Scientist: One proline stands out on this target. It sits in a short loop, between a glutamine and a valine, on a surface that is otherwise mostly helical. The target is PhoU, the phosphate-specific transport system accessory protein, from Victivallales, and the binder is a 65-residue miniprotein. Every structure and every binding effect we discuss is a computer prediction; nothing has been measured.
Target sequence: MREHLAQEIVRLKRMVSDLAAQVEHAVQQAVEAAQQADETLARRVIEQDDAIDREEIMIEEECLKILALHQPVAGDLRYIVTFLKVNNELERIGDLAVNIAKQVLHQLDFGVFPEEKIDFAPQMEIARQMLKAALDALVARNCLEANETIRMDDRIDELNREVIERSEELIKQHPELAEYYISVIFISRHLERIGDCTTNICEDVIYLELGKIVRHGGLPE
Starting binder: RERFSEEDRELLEEFFARLFRRHFRKALRRAERNGRGSLEEALEEAEEKFAAYEEVFASYFERFE

Computed backbone of the complex, before any changes:
């Protein structure tokens, strides 16, 4: 009984890790499409979302199977519920990647691109680091790593504000490009929301280990 | 005999409420695209999945009665 549950949890960890890698790749492709105005890559991100949706369903079904067969309680139940919550957050990050890709297609339909482009690479690198760290913290059940990852959200929030401020300035200088820079603002906000989803994952890890819901401001003192 | 704690109950209730809202929303969005007849089919499908989730939840209460 306990040995079989442990085997199912190992399998579940693998499935969630695979989904996280798919989602991270989708976000990376969406940002690359935005940086390079790449229609083909943007359409690929949108098309590949079906695979992410399918994997999310498989993870949900696996979690429900574990609940039905093993009826875990206490710490084991918290773990399975945490995987379900993380699964939902990962699918939401996948949806945000699709939204970024859709903004790229909108920019291409607009058809006018500035000489000075906004660089999303810093925001993407932070989001990627946060997602990887959040998953590592989940697998290792590491509250310290989870809390450190939550603190990185301040940096992605700051970069989002910088993008908004720069975009507003560029609209004033080039009002004919307003539609382009408004789309840049939406892309930046989607990256900031990916950070939020990642902090939700980290809060779930902290809840798993401490039995407390992490509130605004991180861990209790 | 193991006890199904108040914390365990809250975890399951929160989880199933979240799942129910997601599946219900997905069913409604599908129905909007496909019209009235498809709405009934989408809702029946969502209700069947919903029943499976309720069965899992009820099994915990039966175990700890």
């Amino acid at each position: 009984m306990r040995e079989h549950l442990a085997q199912e949890i190992v399998r579940l960890k693998r499935m969630v890790s695979d989904l996280a890698a798919q989602v991270e790749h989708a976000v990376q492709q969406a940002v690359e499409a935005a940086q390079q105005a790449d229609e083909t890559l943007a359409r690929r991100v949108i098309e590949q979302d079906d695979a992410i949706d399918r994997e999310e369903i498989m993870i949900e079904e696996e979690c429900l199977k574990i609940l039905a067969l093993h009826q875990p309680v206490a710490g084991d139940l918290r773990y399975i519920v945490t995987f379900l919550k993380v699964n939902n957050e990962l699918e939401r990050i996948g949806d945000l990647a699709v939204n970024i890709a859709k903004q790229v297609l909108h920019q291409l339909d607009f058809g006018v691109f500035p000489e000075e482009k906004i660089d999303f690479a810093p925001q993407m690198e932070i989001a990627r680091q946060m997602l990887k760290a959040a998953l590592d913290a989940l697998v290792a059940r590491n509250c310290l790593e989870a809390n450190e990852t939550i603190r990185m959200d301040d940096r992605i929030d700051e970069l989002n504000r910088e993008v908004i401020e720069r975009s507003e300035e560029l609209i004033k200088q080039h009002p004919e490009l307003a539609e382009y820079y408004i789309s840049v603002i939406f892309i930046s906000r989607h990256l900031e929301r990916i950070g939020d989803c990642t902090t939700n994952i980290c809060e779930d890890v902290i809840y798993l280990e401490l039995g407390k819901i992490v509130r605004h401001g991180g861990l209790p003192e | 005999r193991e006890r199904f704690s108040e914390e365990d109950r809250e975890l399951l209730e929160e989880f199933f409420a979240r799942l129910f809202r997601r599946h219900f929303r997905k069913a409604l969005r599908r129905a909007e695209r496909n019209g009235r007849g498809s709405l009934e089919e989408a809702l029946e499908e969502a209700e069947e999945k919903f029943a499976a989730y309720e069965e899992v939840f009820a099994s915990y209460f039966e175990r700890f009665e």
That proline is P72. What does the binder do around it?

Colleague: In the starting model, binder Y60, on the second helix, touches target L67, Q71 and P72 and hydrogen-bonds to the backbone of P72. Binder F64 rests against V73, and D8, on the first helix, hydrogen-bonds to the backbone of A74. Farther along, binder R22, K26 and K49 face acidic target residues, among them E56, E60 and E91.

Scientist: Start there. Does the R22K+Y53L variant, with one mutation on each helix, lose affinity for the target?

Colleague: No, it is predicted to gain affinity, so both mutations join the baseline. R22 bridges E56 and E91 and hydrogen-bonds to N88; K22 bridges E56 and E60 instead. L53 still touches L64, as Y53 does. The contacts don't clearly explain the gain, though I'd infer that the swaps are tolerated because position 22 stays positive and position 53 stays greasy.

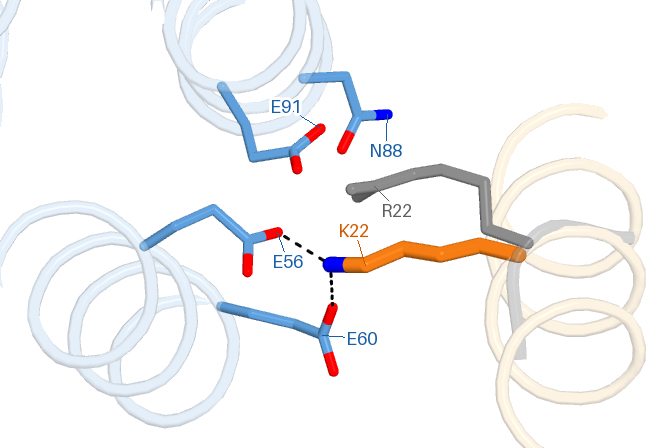
Close-up of R22K, with the old side chain in gray, the new one in orange and target residues E56, E60, N88 and E91 in blue. In every panel, a dashed line is a polar contact in that particular model; the discussion ignores those that don't recur across predictions.

Scientist: What is the net effect on binding when the baseline is altered to give the E7Y+Y60W variant?

Colleague: A large net loss, by prediction, so the baseline stands. E7, on the first helix, has a salt bridge with target R78, and Y60 holds the P72 loop. The model places neither new side chain reliably, so their contacts can't be read. Tyrosine carries no negative charge to offer R78, which may contribute, but the two mutations can't be separated.

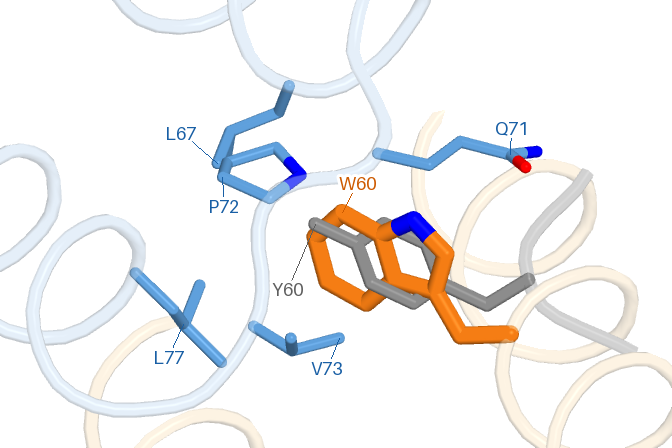
Close-up of Y60W beside target residues L67, Q71, P72, V73 and L77.

Scientist: Is D8E+A31V+V56I predicted to be the better binder here?

Colleague: No, it is predicted worse, and the baseline is kept. D8 touches V73 and L77 as well as bonding to the backbone of A74. V56, on the second helix, lies against L67 and A68, while A31 has no lasting contact. All three replacements are placed too uncertainly to interpret, so the contacts give no reason for the loss.

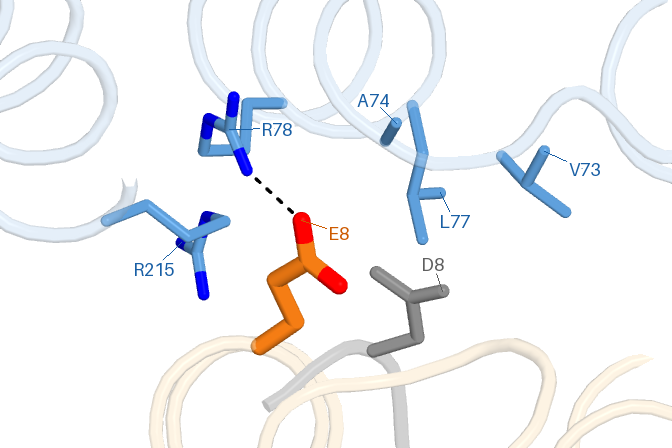
Close-up of D8E beside target residues V73, A74, L77, R78 and R215.

Scientist: Is binding gained or reduced with D8F+Y60W+F64Y?

Colleague: Sharply reduced, according to the prediction; none of the three is carried forward. They all fall on residues that meet the loop: D8 at V73 and A74, Y60 at Q71 and P72, F64 at V73. The new positions are again unclear. One plausible factor is that phenylalanine can't replace the side-chain hydrogen bond D8 makes, but no single mutation can be blamed.

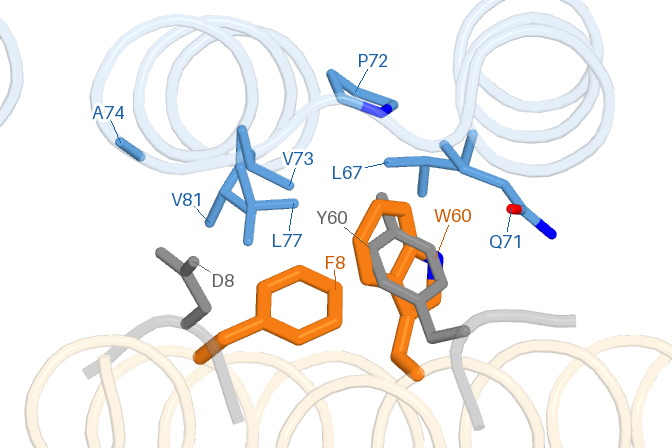
Close-up of Y60W and D8F beside target residues L67, Q71, P72, V73, A74, L77 and V81.

Scientist: True or false: L11F+F15L, both on the first helix, would boost the binder's affinity for the target.

Colleague: False; predicted affinity goes down, and by a lot. The baseline keeps L11, which lies against L77, R78, V81 and Y207, and F15, which covers L64, L67 and L84. Both replacements are still greasy, so lost polarity isn't the issue. A change of size in a close-fitting patch might be, but the new side chains aren't placed well enough to tell.

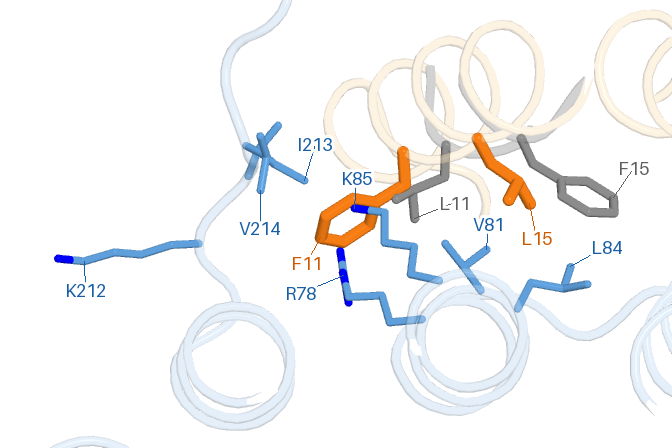
Close-up of L11F and F15L beside target residues R78, V81, L84, K85, K212, I213 and V214.

Scientist: Should L12E+V56K+F64H be considered a gain-of-binding variant?

Colleague: No, it is predicted to lose binding heavily, and the baseline is unchanged. L12 touches L77, V56 touches L67 and A68, and F64 touches V73, all greasy neighbors. Glutamate and lysine bring charge and histidine brings polarity, which probably suits such surroundings badly. The model gives no dependable position for any of them, and their shares of the loss are unknown.

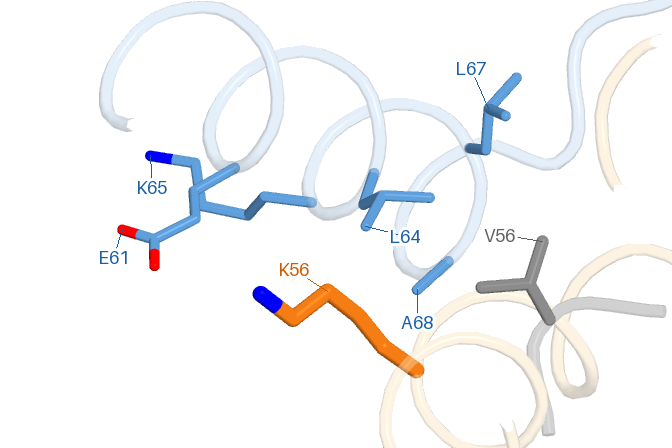
Close-up of V56K, laid onto the earlier design's pose, beside target residues E61, L64, K65, L67 and A68.

Scientist: Does the R18E+L19I+A52Q variant lose affinity for the target?

Colleague: No, it is predicted to gain a great deal, and all three mutations enter the baseline. On the first helix, R18 sits near target K85, positive beside positive. E18 touches K85 and L84 and hydrogen-bonds to N88. I19 keeps L19's contact with E60 and adds L84. On the second helix, A52 has no steady partner, whereas Q52 hydrogen-bonds to E61 and touches L64. Relieving the like charges at K85 likely helps, though the trial doesn't isolate it.

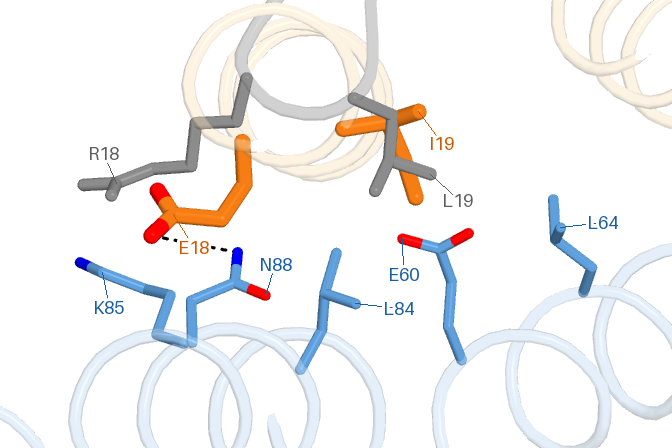
Close-up of R18E and L19I beside target residues E60, L64, L84, K85 and N88.

Scientist: What is the net effect on binding when D8E alone alters the new baseline?

Colleague: A large predicted net loss, so D8 stays. Surprisingly, E8 keeps the contact with V73 and the hydrogen bond to the backbone of A74, and even adds L77. Elsewhere, Q52 loses L64 and S59 loses A68. That doesn't account for so large a drop. Glutamate has the same charge but is longer, so a poorer fit is my tentative inference.

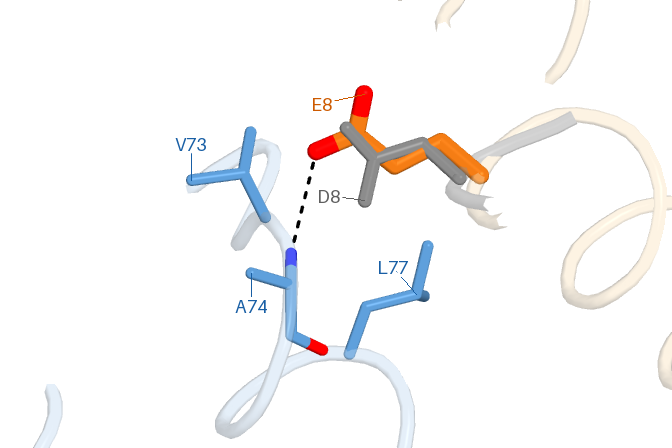
Close-up of D8E beside target residues V73, A74 and L77.

Scientist: Is the L11A variant predicted to be the better binder here?

Colleague: No, it is predicted comparable, and the baseline keeps L11. The leucine touches L77, R78 and V81; the smaller alanine reaches only L77. The salt bridge between binder E7 and target R78 also goes, while D8 picks up L77. Perhaps the rest of the interface makes up for the lost contact.

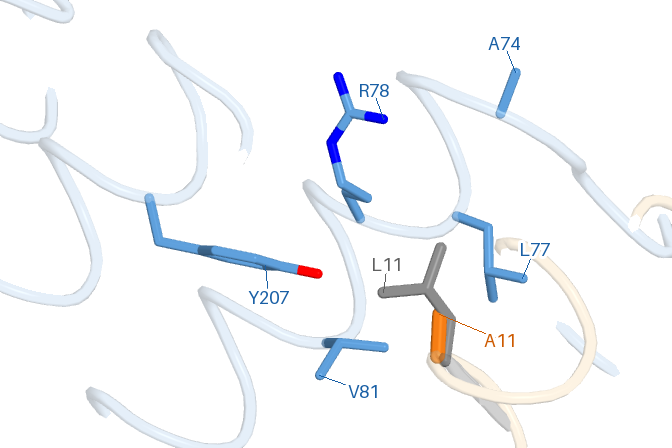
Close-up of L11A beside target residues A74, L77, R78, V81 and Y207.

Scientist: Is binding gained or reduced with E7V+E14W+Q52R?

Colleague: Reduced, the prediction says, and the baseline holds. V7 touches nothing steadily, so the bridge to R78 is gone. W14 still lies against V81 and K85 but gives up E14's salt bridge with K85. R52 forms a salt bridge with E61 in place of Q52's hydrogen bond, yet loses L64. Losing two negative charges opposite basic target residues probably hurts, though the trial can't divide the effect.

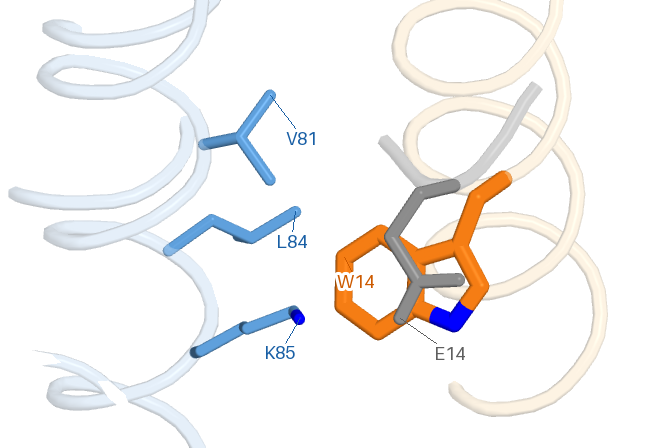
Close-up of E14W beside target residues V81, L84 and K85.

Scientist: True or false: R25K+S59A would boost the binder's affinity for the target.

Colleague: False; predicted affinity stays level, and neither mutation is adopted. R25, on the first helix, sits near target R92, like charge beside like; K25 has no steady contact. On the second helix, A59 touches A68 and Q71 just as S59 does. Both swaps are mild, one keeping the charge and the other staying small, which fits a flat result.

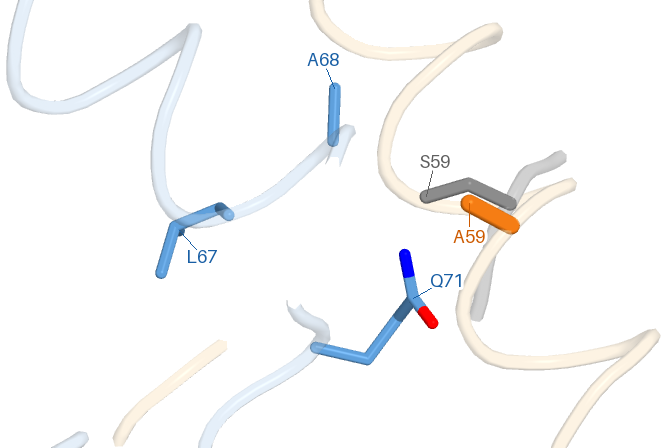
Close-up of S59A beside target residues L67, A68 and Q71.

Scientist: Should E18F be considered a gain-of-binding variant?

Colleague: No, it is predicted to lose binding, so E18 remains. F18 still covers L84 and K85 and now touches N88, but the hydrogen bond to N88 disappears. E7 also loses its salt bridge with R78. The likely reason is that phenylalanine has no negative charge to set against K85.

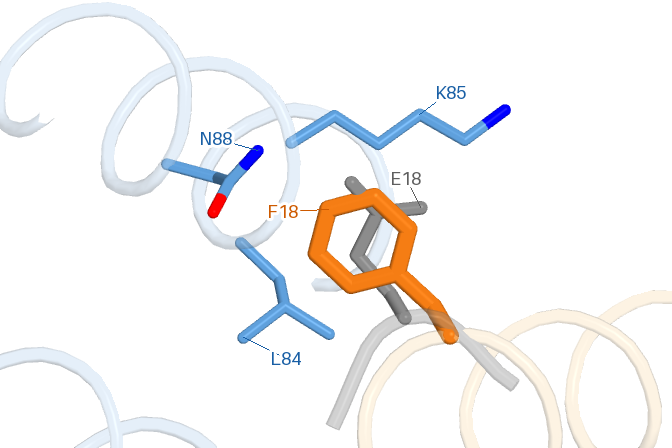
Close-up of E18F beside target residues L84, K85 and N88.

Scientist: Does the L11I+E18I+Y60T variant lose affinity for the target?

Colleague: Yes, much affinity is lost in the prediction, and the baseline stays put. T60 touches only L67, giving up Q71, P72 and the hydrogen bond to the P72 backbone. I18 loses the hydrogen bond to N88, and I11 reaches only L77. Threonine is much smaller than tyrosine, so a weaker hold on the loop is a fair inference, but three mutations share this result.

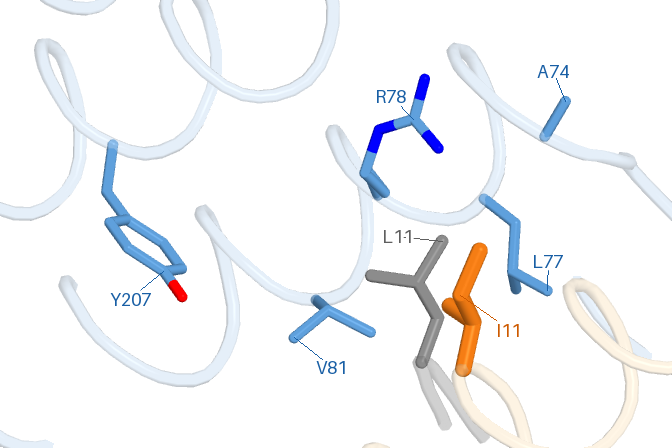
Close-up of L11I beside target residues A74, L77, R78, V81 and Y207.

Scientist: What is the net effect on binding when the baseline is altered to give L11A+A51R+R63M, the last two on the second helix?

Colleague: A net loss in predicted binding; nothing carries over. A11 again touches only L77, and neither A51 nor R51 has a steady contact. R63 hydrogen-bonds to the backbone of H70 and Q71, while M63 merely touches Q71. Since L11A alone is level, the loss of those hydrogen bonds is a reasonable suspect, though A51R isn't ruled out.

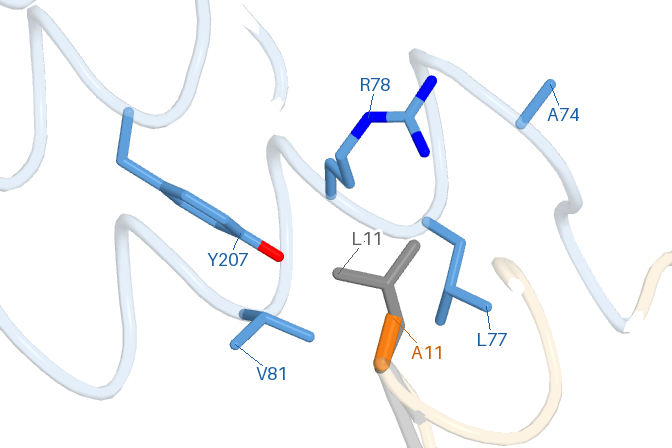
Close-up of L11A beside target residues A74, L77, R78, V81 and Y207.

Scientist: Is I19Y+F64D predicted to be the better binder here?

Colleague: No, it is predicted far worse, and I19 and F64 stay. Y19 swaps I19's contact with L84 for one with L64 and keeps E60. D64 loses V73 and finds no steady replacement. K49 also drops its salt bridges with E60 and E61. A charged aspartate is probably a poor substitute for a greasy phenylalanine beside V73, but the two mutations remain entangled.

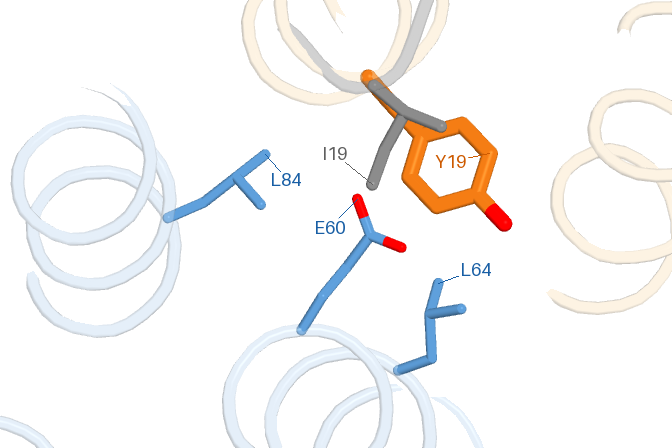
Close-up of I19Y beside target residues E60, L64 and L84.

Scientist: Is binding gained or reduced with E7T+K22Y?

Colleague: Strongly reduced in the prediction, and the baseline doesn't move. Y22 hydrogen-bonds to E56 and E91, but K22's salt bridges with E56 and E60 are gone. T7 has no steady contact, so the bridge to R78 goes too. The binder also shifts on the target, and E14 loses K85. Neutral tyrosine can't balance the acidic cluster as lysine does, which may be part of the cause.

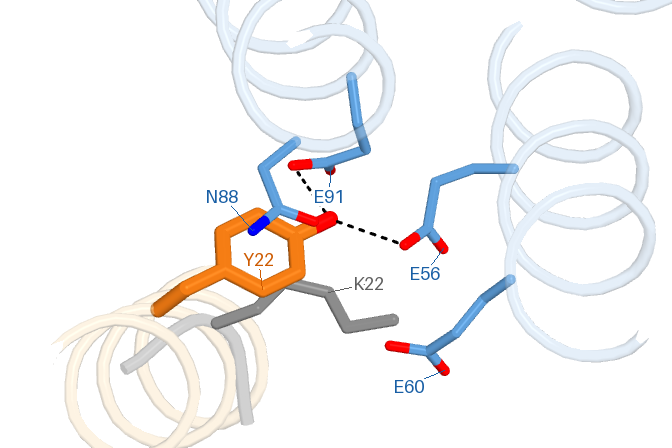
Close-up of K22Y beside target residues E56, E60, N88 and E91.

Scientist: True or false: F15V would boost the binder's affinity for the target.

Colleague: True, predicted affinity goes up, and V15 joins the baseline. That isn't obvious from its own contacts: F15 touches C63, L64, L67, V81 and L84, and V15 keeps only V81 and L84. Elsewhere, F16 gains L64, F4 gains V73 and D8 gains L77. The smaller side chain may let its neighbors settle better, but that is a guess.

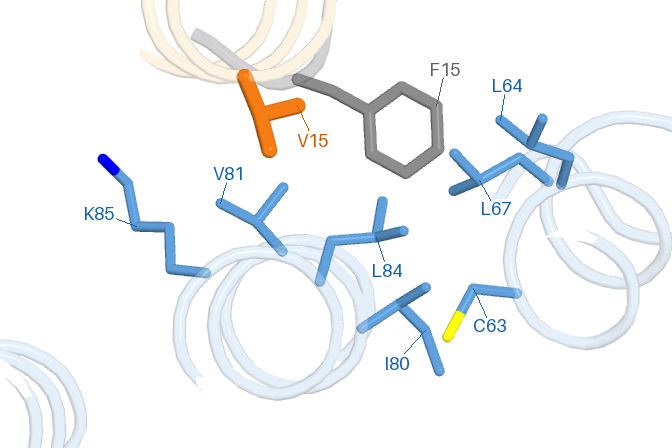
Close-up of F15V beside target residues C63, L64, L67, I80, V81, L84 and K85.

Scientist: Should E2P+D8E, the first of them in the loop before helix 1, be considered a gain-of-binding variant?

Colleague: No, it is predicted to lose binding badly, and both mutations are dropped. E8 keeps D8's contacts with V73 and L77 and its hydrogen bond to the backbone of A74. P2, however, no longer touches V73, and neither do F4 and F64. Less greasy cover over V73 may matter. D8E alone is also predicted far worse, so E2P's own effect stays unknown.

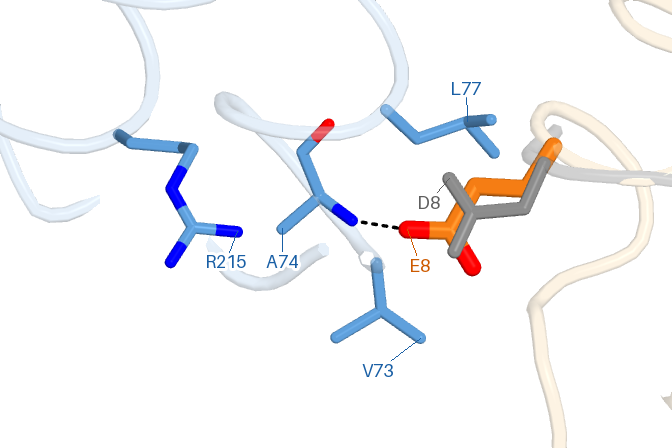
Close-up of D8E beside target residues V73, A74, L77 and R215.

Scientist: Which design comes out on top, then?

Colleague: The baseline with F15V, which also carries R22K, Y53L, R18E, L19I and A52Q. It is predicted to bind far better than the start, in a confidently modelled pose.
Final binder: RERFSEEDRELLEEVFAEIFRKHFRKALRRAERNGRGSLEEALEEAEEKFAQLEEVFASYFERFE

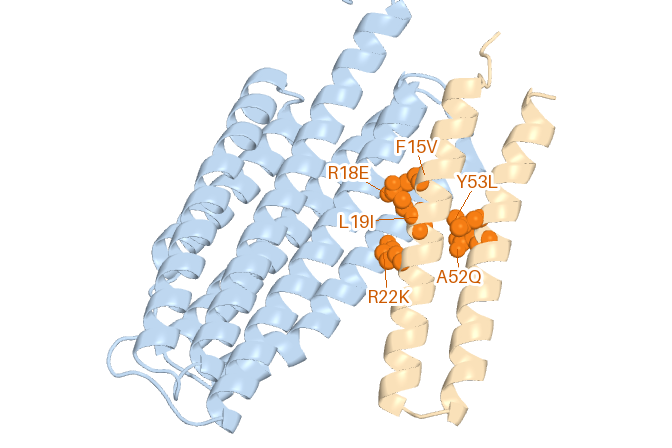
The whole final complex, with the target in pale blue, the binder in pale orange and the side chains that differ from the start as orange spheres.

Scientist: So what does this target want from a binder?

Colleague: The predictions favor three things. First, a firm grip on the loop from Q71 to A74. Aspartate at position 8 is the clearest need, since even glutamate alone costs a lot. Tyrosine at 60 and phenylalanine at 64 also look worth keeping, though their replacements were only tried in company.

Second, charges that oppose the target's. Its acidic cluster, E56, E60, E61 and E91, is met by positive side chains at 22, 26 and 49, and lysine serves well at 22. Near K85 and R78 the preference reverses: keep glutamate at 18, where phenylalanine alone is predicted to hurt, and probably at 14 and 7.

Third, greasy side chains of the right size along L64, L67, L77, V81 and L84. Valine suits position 15 better than phenylalanine, and leucine at 53 and valine at 56 fit the pattern. Position 11 is more forgiving, since alanine alone is level there.

What to avoid is positive charge beside K85, probably charged or polar groups in the greasy patches, and any assumption that a close relative will do. D8E keeps its contacts and is still predicted to fail, so a contact list alone is not a safe guide.